# Residue replacements in a minibinder against a bacterial dehydratase

The target is 3-hydroxyacyl-[acyl-carrier-protein] dehydratase from Bacillota, and the binder is an 83-residue minibinder. Structures and outcomes alike are computed, not measured: the effect of each replacement is inferred from how a structure prediction model rates the interface.

Target sequence: MMQREEILSVLSHRYPFLFVDKIKEICYMESVIGYKNVTGNEPWVIGHFPEKAIFPGVLLIETAAQICGFIFYDQQKKNVLSNSYLSNVKNFKFLKLIRPGDQLEVRGQFITKAFNFADIKCEVYVDQQKVAEGSLRYYFENIPNEQEVNQ

Starting binder sequence: SRQDALRKLFRERFKELEEEFPQYKEFMQMVLRMLFKMVNDPDVTAEVLVRFLYFSFAPFEGDKKLTKKIKQLQKEVREIFAQ

## 1. p.Arg51Gln and p.Phe55Leu

Per the model, p.Arg51Gln with p.Phe55Leu probably lowers affinity for the target by a large margin, compared with the starting design. Both positions lie in binder helix 3. The Arg51 side chain hydrogen-bonds to the backbone of target Phe94; Gln51 only packs against that residue. Leu55 keeps the backbone hydrogen bonds with target Gly57 and the contact with Phe94, but loses Lys96 and Leu97. The smaller, non-aromatic leucine plausibly covers less surface, although the binder also shifts and the two effects cannot be separated. The starting design remains the best design so far.

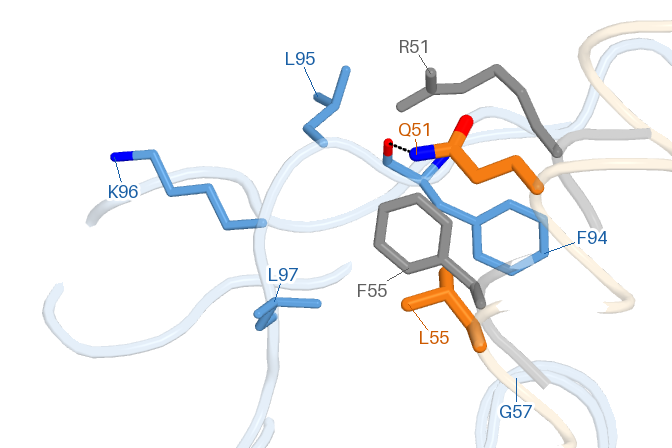
Close-up of p.Arg51Gln and p.Phe55Leu, with the old side chains in gray, the new ones in orange and target residues Gly57, Phe94, Leu95, Lys96 and Leu97 in blue. Each close-up shows one of several predicted models, with close polar atoms joined by dashes; a bond that most other predictions lack is treated as absent in the text.

## 2. p.Ser56Asn

The predicted binding outlook for p.Ser56Asn is neutral. In helix 3, the Ser56 side chain hydrogen-bonds to the backbone of target Val58 and packs against that residue. Asn56 does both and extends the same contacts to target Gly57, while binder Pro59 loses its contact with target Pro56. Asparagine is also polar, which probably explains why the hydrogen bonding survives. The replacement is not carried forward.

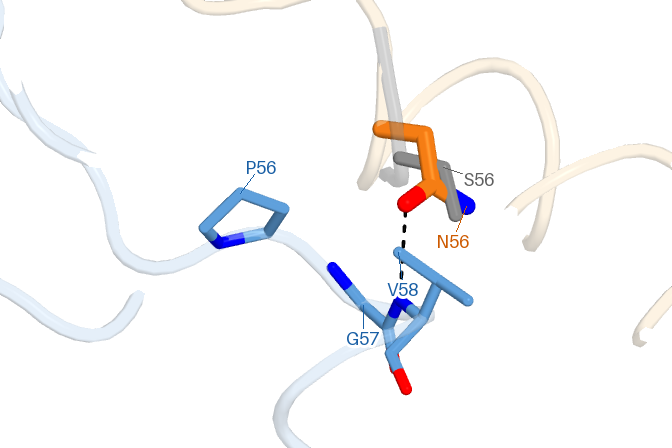
Close-up of p.Ser56Asn beside target residues Pro56, Gly57 and Val58.

## 3. p.Phe52Tyr and p.Phe55Met

With p.Phe52Tyr and p.Phe55Met tried together, binding to the target drops sharply, per the model. In the best design so far, Phe52 packs against target Val58, Ile61 and Phe94, and Phe55 against Phe94, Lys96 and Leu97. The model cannot place the new pair reliably, so there are no new contacts to compare. One possible reason is that tyrosine brings a polar hydroxyl to a largely hydrophobic patch, but the pair does not show which replacement matters. Both phenylalanines stay.

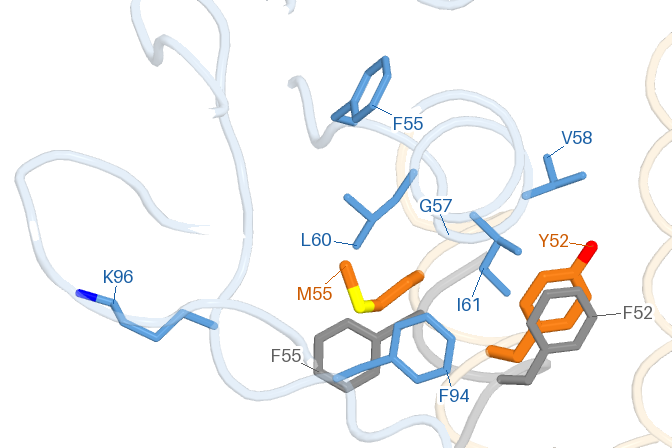
Close-up of p.Phe52Tyr and p.Phe55Met with target residues Phe55, Gly57, Val58, Leu60, Ile61, Phe94 and Lys96.

## 4. p.Glu26Phe and p.Lys37Arg

Variant p.Glu26Phe with p.Lys37Arg, judged against the target: a predicted gain in affinity over the best design so far. Both residues are in helix 2. Glu26 makes only slight contact with target Phe17, whereas Phe26 packs firmly against it. Arg37 keeps lysine's packing on target Leu86 and Ser87 and its backbone hydrogen bonds with Val89, then adds a side-chain hydrogen bond to the backbone of Leu86 and packing on Asn88. A nonpolar side chain probably suits Phe17 better than a charged one, but the gain belongs to the pair. Both replacements are carried forward.

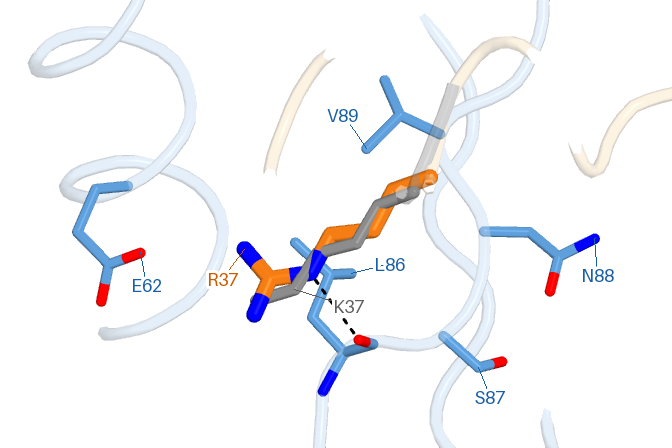
Close-up of p.Lys37Arg with target residues Glu62, Leu86, Ser87, Asn88 and Val89.

## 5. p.Met30Val and p.Arg37Glu

Per the model, p.Met30Val with p.Arg37Glu probably lowers affinity for the target, and by a large margin. In helix 2, Met30 packs against target Phe17 and Leu59; Val30 keeps only Phe17, plausibly because valine is shorter. Glu37 retains the backbone hydrogen bonds with target Val89 and the packing on Leu86 and Ser87, but loses the side-chain hydrogen bond to Leu86 and the contact with Asn88. The design does not show which replacement costs more. Met30 and Arg37 stay.

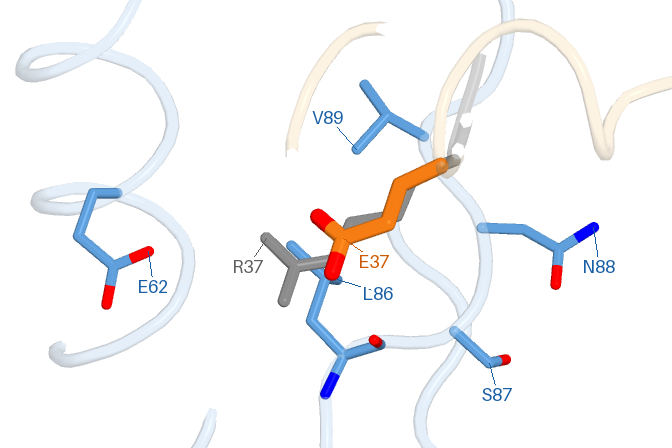
Close-up of p.Arg37Glu with target residues Glu62, Leu86, Ser87, Asn88 and Val89.

## 6. p.Phe55Tyr and p.Ser56Asn

The predicted binding outlook for p.Phe55Tyr with p.Ser56Asn is strongly negative. Tyr55 reproduces every listed contact of Phe55, with target Gly57, Phe94, Lys96 and Leu97. Asn56 again adds Gly57 to its contacts, and binder Pro59 again loses target Pro56. The contacts therefore do not explain the size of the drop. Since p.Ser56Asn alone was predicted neutral in the starting design, suspicion falls on Tyr55, whose added hydroxyl may be poorly tolerated. Neither replacement is kept.

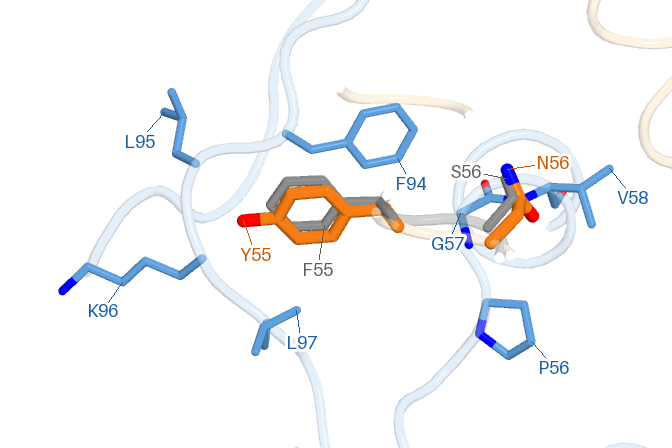
Close-up of p.Phe55Tyr and p.Ser56Asn with target residues Pro56, Gly57, Val58, Phe94, Leu95, Lys96 and Leu97.

## 7. p.Pro59Gly

With p.Pro59Gly tried alone, binding to the target rises, per the model. Pro59 sits in the loop after helix 3 and packs against target Ile54 and Pro56. Gly59, lacking a side chain, only grazes target Gly47, His48, Lys52 and Ile54. Elsewhere, binder Tyr24 and Phe60 now pack against Gly47. Glycine's greater flexibility may let the loop settle better, though this is an inference. The replacement is carried forward, joining Phe26 and Arg37.

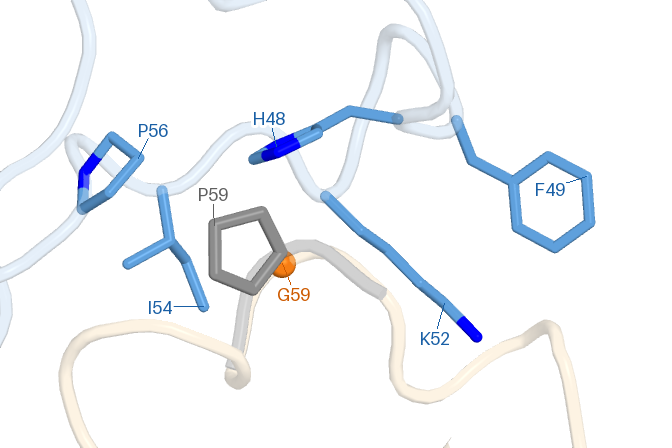
Close-up of p.Pro59Gly with target residues His48, Phe49, Lys52, Ile54 and Pro56.

## 8. p.Tyr24Glu and p.Glu61Gln

Variant p.Tyr24Glu with p.Glu61Gln, judged against the target: no predicted change in affinity. Both are loop residues. Tyr24 packs against target Gly47, while Glu24 only skims Ile46 and Gly47. Position 61 has no steady target contact with either side chain. Binder Phe60 also loses its packing on Gly47, so these contacts at the edge of the interface seem to contribute little. The best design so far is unchanged.

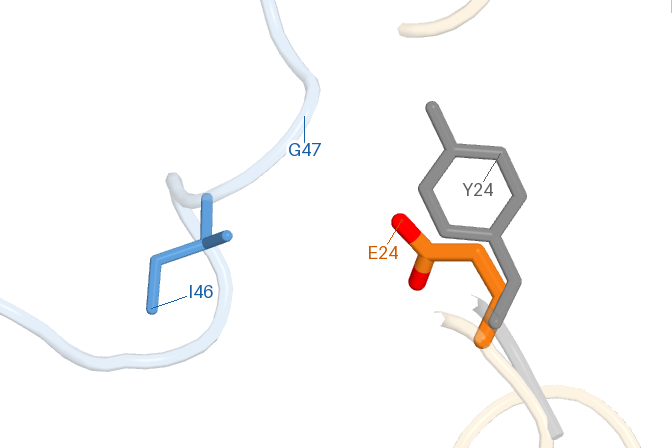
Close-up of p.Tyr24Glu with target residues Ile46 and Gly47.

## 9. p.Phe52Trp

Per the model, p.Phe52Trp probably lowers affinity for the target by a large margin. Trp52 still packs against target Val58, Ile61 and Phe94, exactly as Phe52 does in helix 3. The only listed loss is the packing of binder Ser56 on Val58. Tryptophan is larger than phenylalanine and may crowd this site, but the contacts alone hardly account for so large a drop. Phe52 stays.

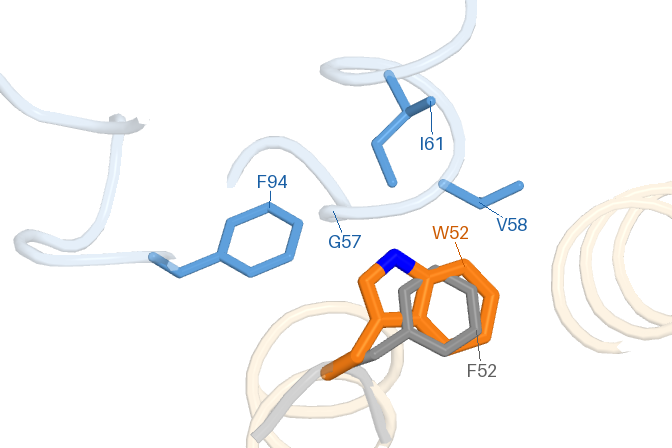
Close-up of p.Phe52Trp with target residues Gly57, Val58, Ile61 and Phe94.

## 10. p.Arg37Leu

The predicted binding outlook for p.Arg37Leu is neutral. Leu37 keeps the backbone hydrogen bonds with target Val89 and packs on Leu86, Ser87, Asn88 and Val89, as Arg37 does. It cannot make arginine's side-chain hydrogen bond to the backbone of Leu86. Binder Met34 also loses Leu86, while binder Arg33 gains a salt bridge with target Glu62, which may offset part of the loss. Arg37 remains in the best design so far.

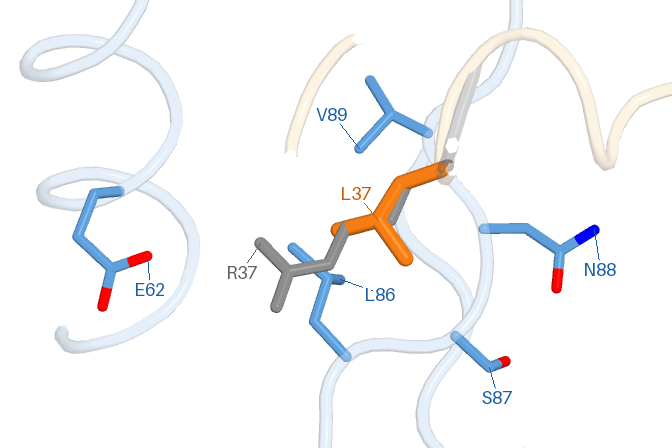
Close-up of p.Arg37Leu with target residues Glu62, Leu86, Ser87, Asn88 and Val89.

## 11. p.Phe26Ile and p.Asn40Lys

With p.Phe26Ile and p.Asn40Lys tried together, binding to the target holds steady, per the model. Both positions are in helix 2. Ile26 still packs against target Phe17, probably because it too is nonpolar. Lys40 retains the side-chain hydrogen bond to the backbone of target Ser87 and adds packing on Asn88. Neither replacement is adopted.

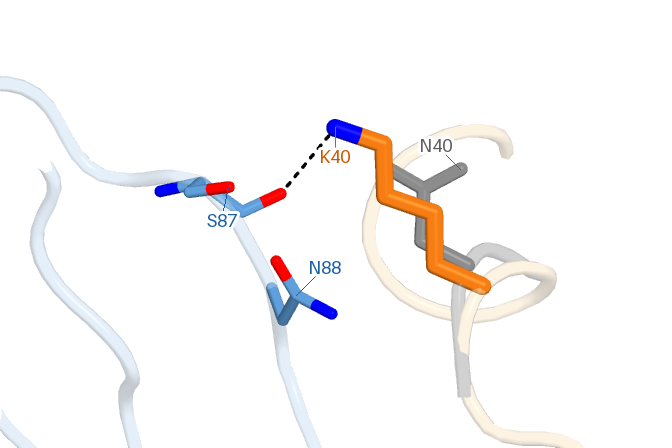
Close-up of p.Asn40Lys with target residues Ser87 and Asn88.

## 12. p.Arg51Trp and p.Phe52Leu

Variant p.Arg51Trp with p.Phe52Leu, judged against the target: a predicted loss in affinity. In helix 3, Trp51 gives up arginine's hydrogen bond to the backbone of target Phe94 and scarcely meets that residue. Leu52 still packs on target Val58 and Phe94 but loses Ile61, plausibly because leucine is smaller than phenylalanine. The two contributions remain entangled, and the best design so far stands.

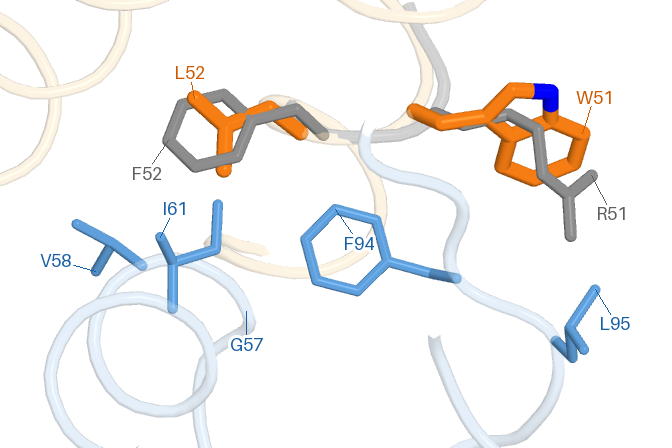
Close-up of p.Arg51Trp and p.Phe52Leu with target residues Gly57, Val58, Ile61, Phe94 and Leu95.

## 13. p.Ser56Gly and p.Ala58Ile

Per the model, p.Ser56Gly with p.Ala58Ile probably lowers affinity for the target by a large margin. Ser56 offers a side-chain hydrogen bond to the backbone of target Val58 and packs there. Gly56 has no side chain with which to do either, and makes only light contact with target Pro56 and Gly57. Ile58 packs on target Ile54, just as Ala58 does. The lost serine contacts are a plausible cause, but the larger isoleucine is not ruled out. Both original residues stay.

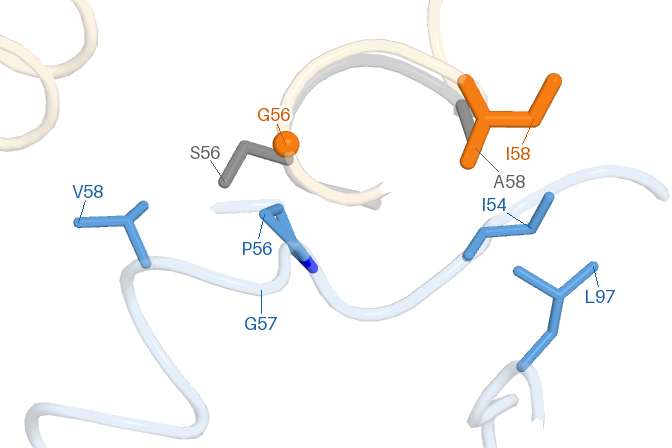
Close-up of p.Ser56Gly and p.Ala58Ile with target residues Ile54, Pro56, Gly57, Val58 and Leu97.

## 14. p.Val31Trp

The predicted binding outlook for p.Val31Trp is strongly negative. In helix 2, Trp31 packs against target Val58, as Val31 does. Around it, however, binder Phe27 loses target Pro56 and Val58 and turns to target Trp44, and binder Ser56 loses its packing on Val58. The bulk of tryptophan probably displaces these neighbors. Val31 stays.

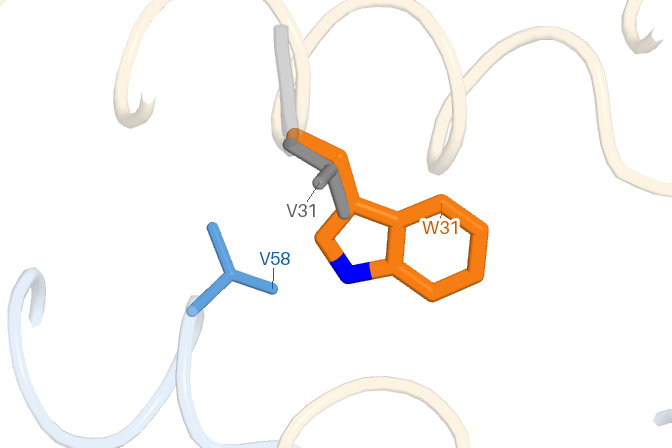
Close-up of p.Val31Trp with target residue Val58.

## 15. p.Met34Lys and p.Phe55Tyr

With p.Met34Lys and p.Phe55Tyr tried together, binding to the target drops sharply, per the model. Met34, in helix 2, packs on target Val58, Ile61, Glu62 and Leu86; Phe55 holds its usual place against Phe94, Lys96 and Leu97. The model offers no dependable placement for the new pair. A charged lysine probably fits poorly among mostly nonpolar neighbors, but Tyr55 may be equally to blame. Neither is carried forward.

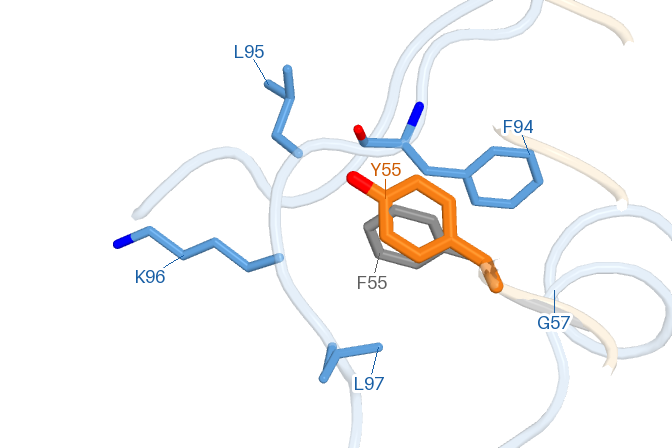
Close-up of p.Phe55Tyr, laid onto the earlier design's pose, with target residues Gly57, Phe94, Leu95, Lys96 and Leu97.

## 16. p.Arg37Leu and p.Val48Glu

Variant p.Arg37Leu with p.Val48Glu, judged against the target: no predicted change in affinity. Leu37 behaves as it does alone, again accompanied by the salt bridge between binder Arg33 and target Glu62. In helix 3, Val48 only brushes target Asn91 and Phe92, whereas the Glu48 side chain hydrogen-bonds to the backbone of both and packs on Asn91. Binder Phe26 loses target Phe17 and Met34 loses Leu86, which may cancel the new contacts. The best design so far is unchanged.

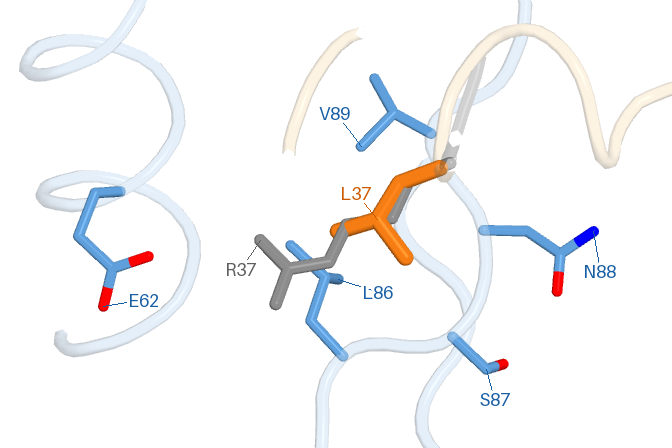
Close-up of p.Arg37Leu, from the design that also carries p.Val48Glu, with target residues Glu62, Leu86, Ser87, Asn88 and Val89.

## 17. p.Phe55Leu

Per the model, p.Phe55Leu probably lowers affinity for the target. Tested alone, Leu55 keeps the backbone hydrogen bonds with target Gly57 and the packing on Phe94 but loses Lys96 and Leu97, consistent with its smaller side chain. Binder Arg51 gains packing on Phe94 and Phe52 on Gly57, while Phe26 loses target Phe17 and Ala58 loses Ile54. Phe55 stays.

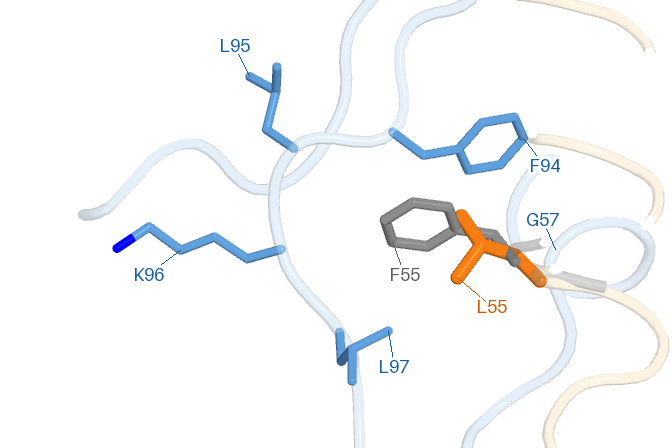
Close-up of p.Phe55Leu with target residues Gly57, Phe94, Leu95, Lys96 and Leu97.

## 18. p.Arg51Tyr and p.Phe55Leu

The predicted binding outlook for p.Arg51Tyr with p.Phe55Leu is strongly negative. The model does not settle on a trustworthy pose, so the new contacts cannot be read. Leu55 alone brings a smaller predicted loss in the same background, which suggests that Tyr51 adds to the damage. Tyrosine lacks arginine's positive charge and may not replace its hydrogen bond to the backbone of target Phe94. Both original residues stay.

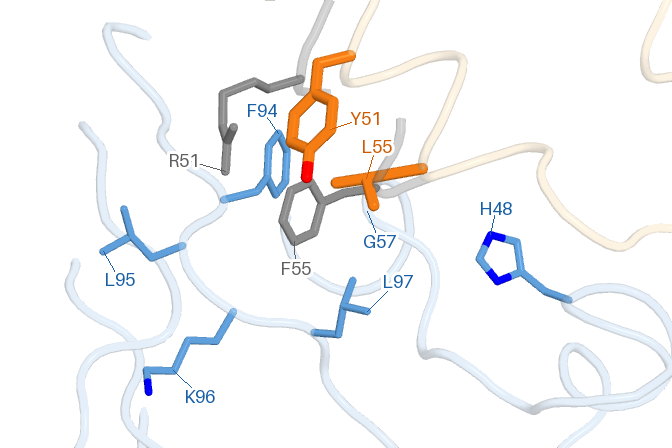
Close-up of p.Arg51Tyr and p.Phe55Leu with target residues His48, Gly57, Phe94, Leu95, Lys96 and Leu97.

## 19. p.Asn40Val and p.Val48Ile

With p.Asn40Val and p.Val48Ile tried together, binding to the target holds steady, per the model. Val40 packs on target Asn88 but, being nonpolar, loses asparagine's side-chain hydrogen bond to the backbone of Ser87. Ile48, slightly larger than valine, packs on target Asn91. These small changes may balance out. Neither replacement is carried forward.

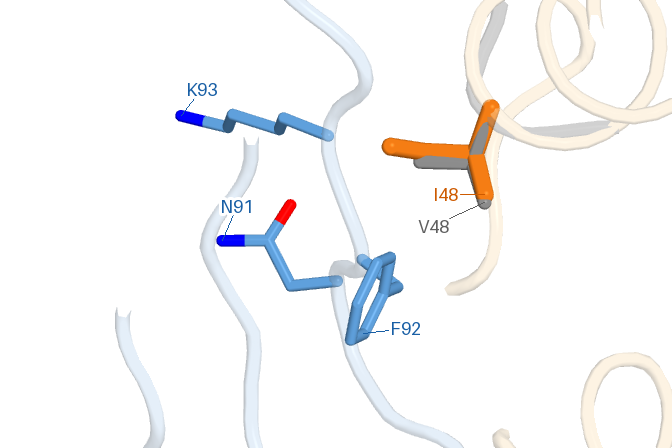
Close-up of p.Val48Ile with target residues Asn91, Phe92 and Lys93.

## The final design

The overall best is the design carrying p.Glu26Phe, p.Lys37Arg and p.Pro59Gly. Its predicted binding is far better than that of the starting design.

Final binder sequence: SRQDALRKLFRERFKELEEEFPQYKFFMQMVLRMLFRMVNDPDVTAEVLVRFLYFSFAGFEGDKKLTKKIKQLQKEVREIFAQ

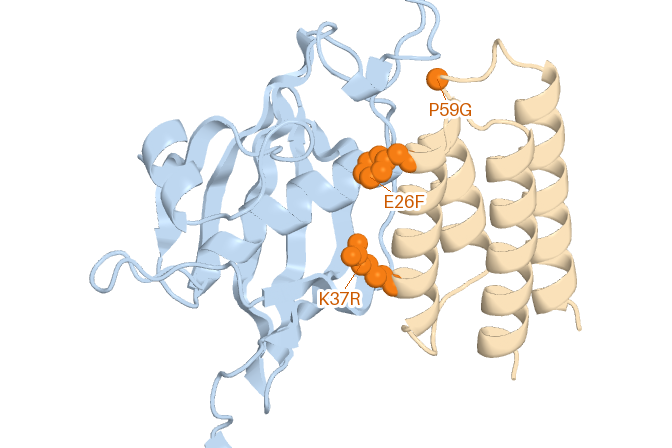
The whole final complex, with the target in pale blue, the binder in pale orange and the side chains that differ from the start as orange spheres.

## What this target wants from a binder

The predictions favor a nonpolar core built from helices 2 and 3. Phe55 is the clearest case: leucine alone costs affinity, and tyrosine and methionine appear only in pairs that fall sharply. Phe52 also looks demanding, since tryptophan alone is strongly unfavorable even though it keeps the same target contacts; tyrosine and leucine fare badly too, but only in company. At position 31, valine is favored over bulky tryptophan. Met34 probably needs to stay nonpolar, although lysine was tried only alongside Tyr55.

Polar side chains matter where they reach the target's backbone. Arg51 serves Phe94, and every pair that replaces it is predicted to lose affinity, though none isolates it. At position 56, serine and asparagine both hydrogen-bond to the target and look equivalent, while glycine appears in a pair that loses heavily.

The rim is more forgiving. Position 26 favors a nonpolar side chain against target Phe17, with phenylalanine and isoleucine apparently similar. Position 37 accepts arginine or leucine; glutamate is best avoided, with the caution that it was tried only beside Val30. Positions 24, 40 and 48 tolerate varied side chains, and glycine is favored over proline at position 59. The predictions therefore favor preserving the aromatic pair and its polar neighbors, avoiding extra bulk at positions 31 and 52, and exploring changes at the rim.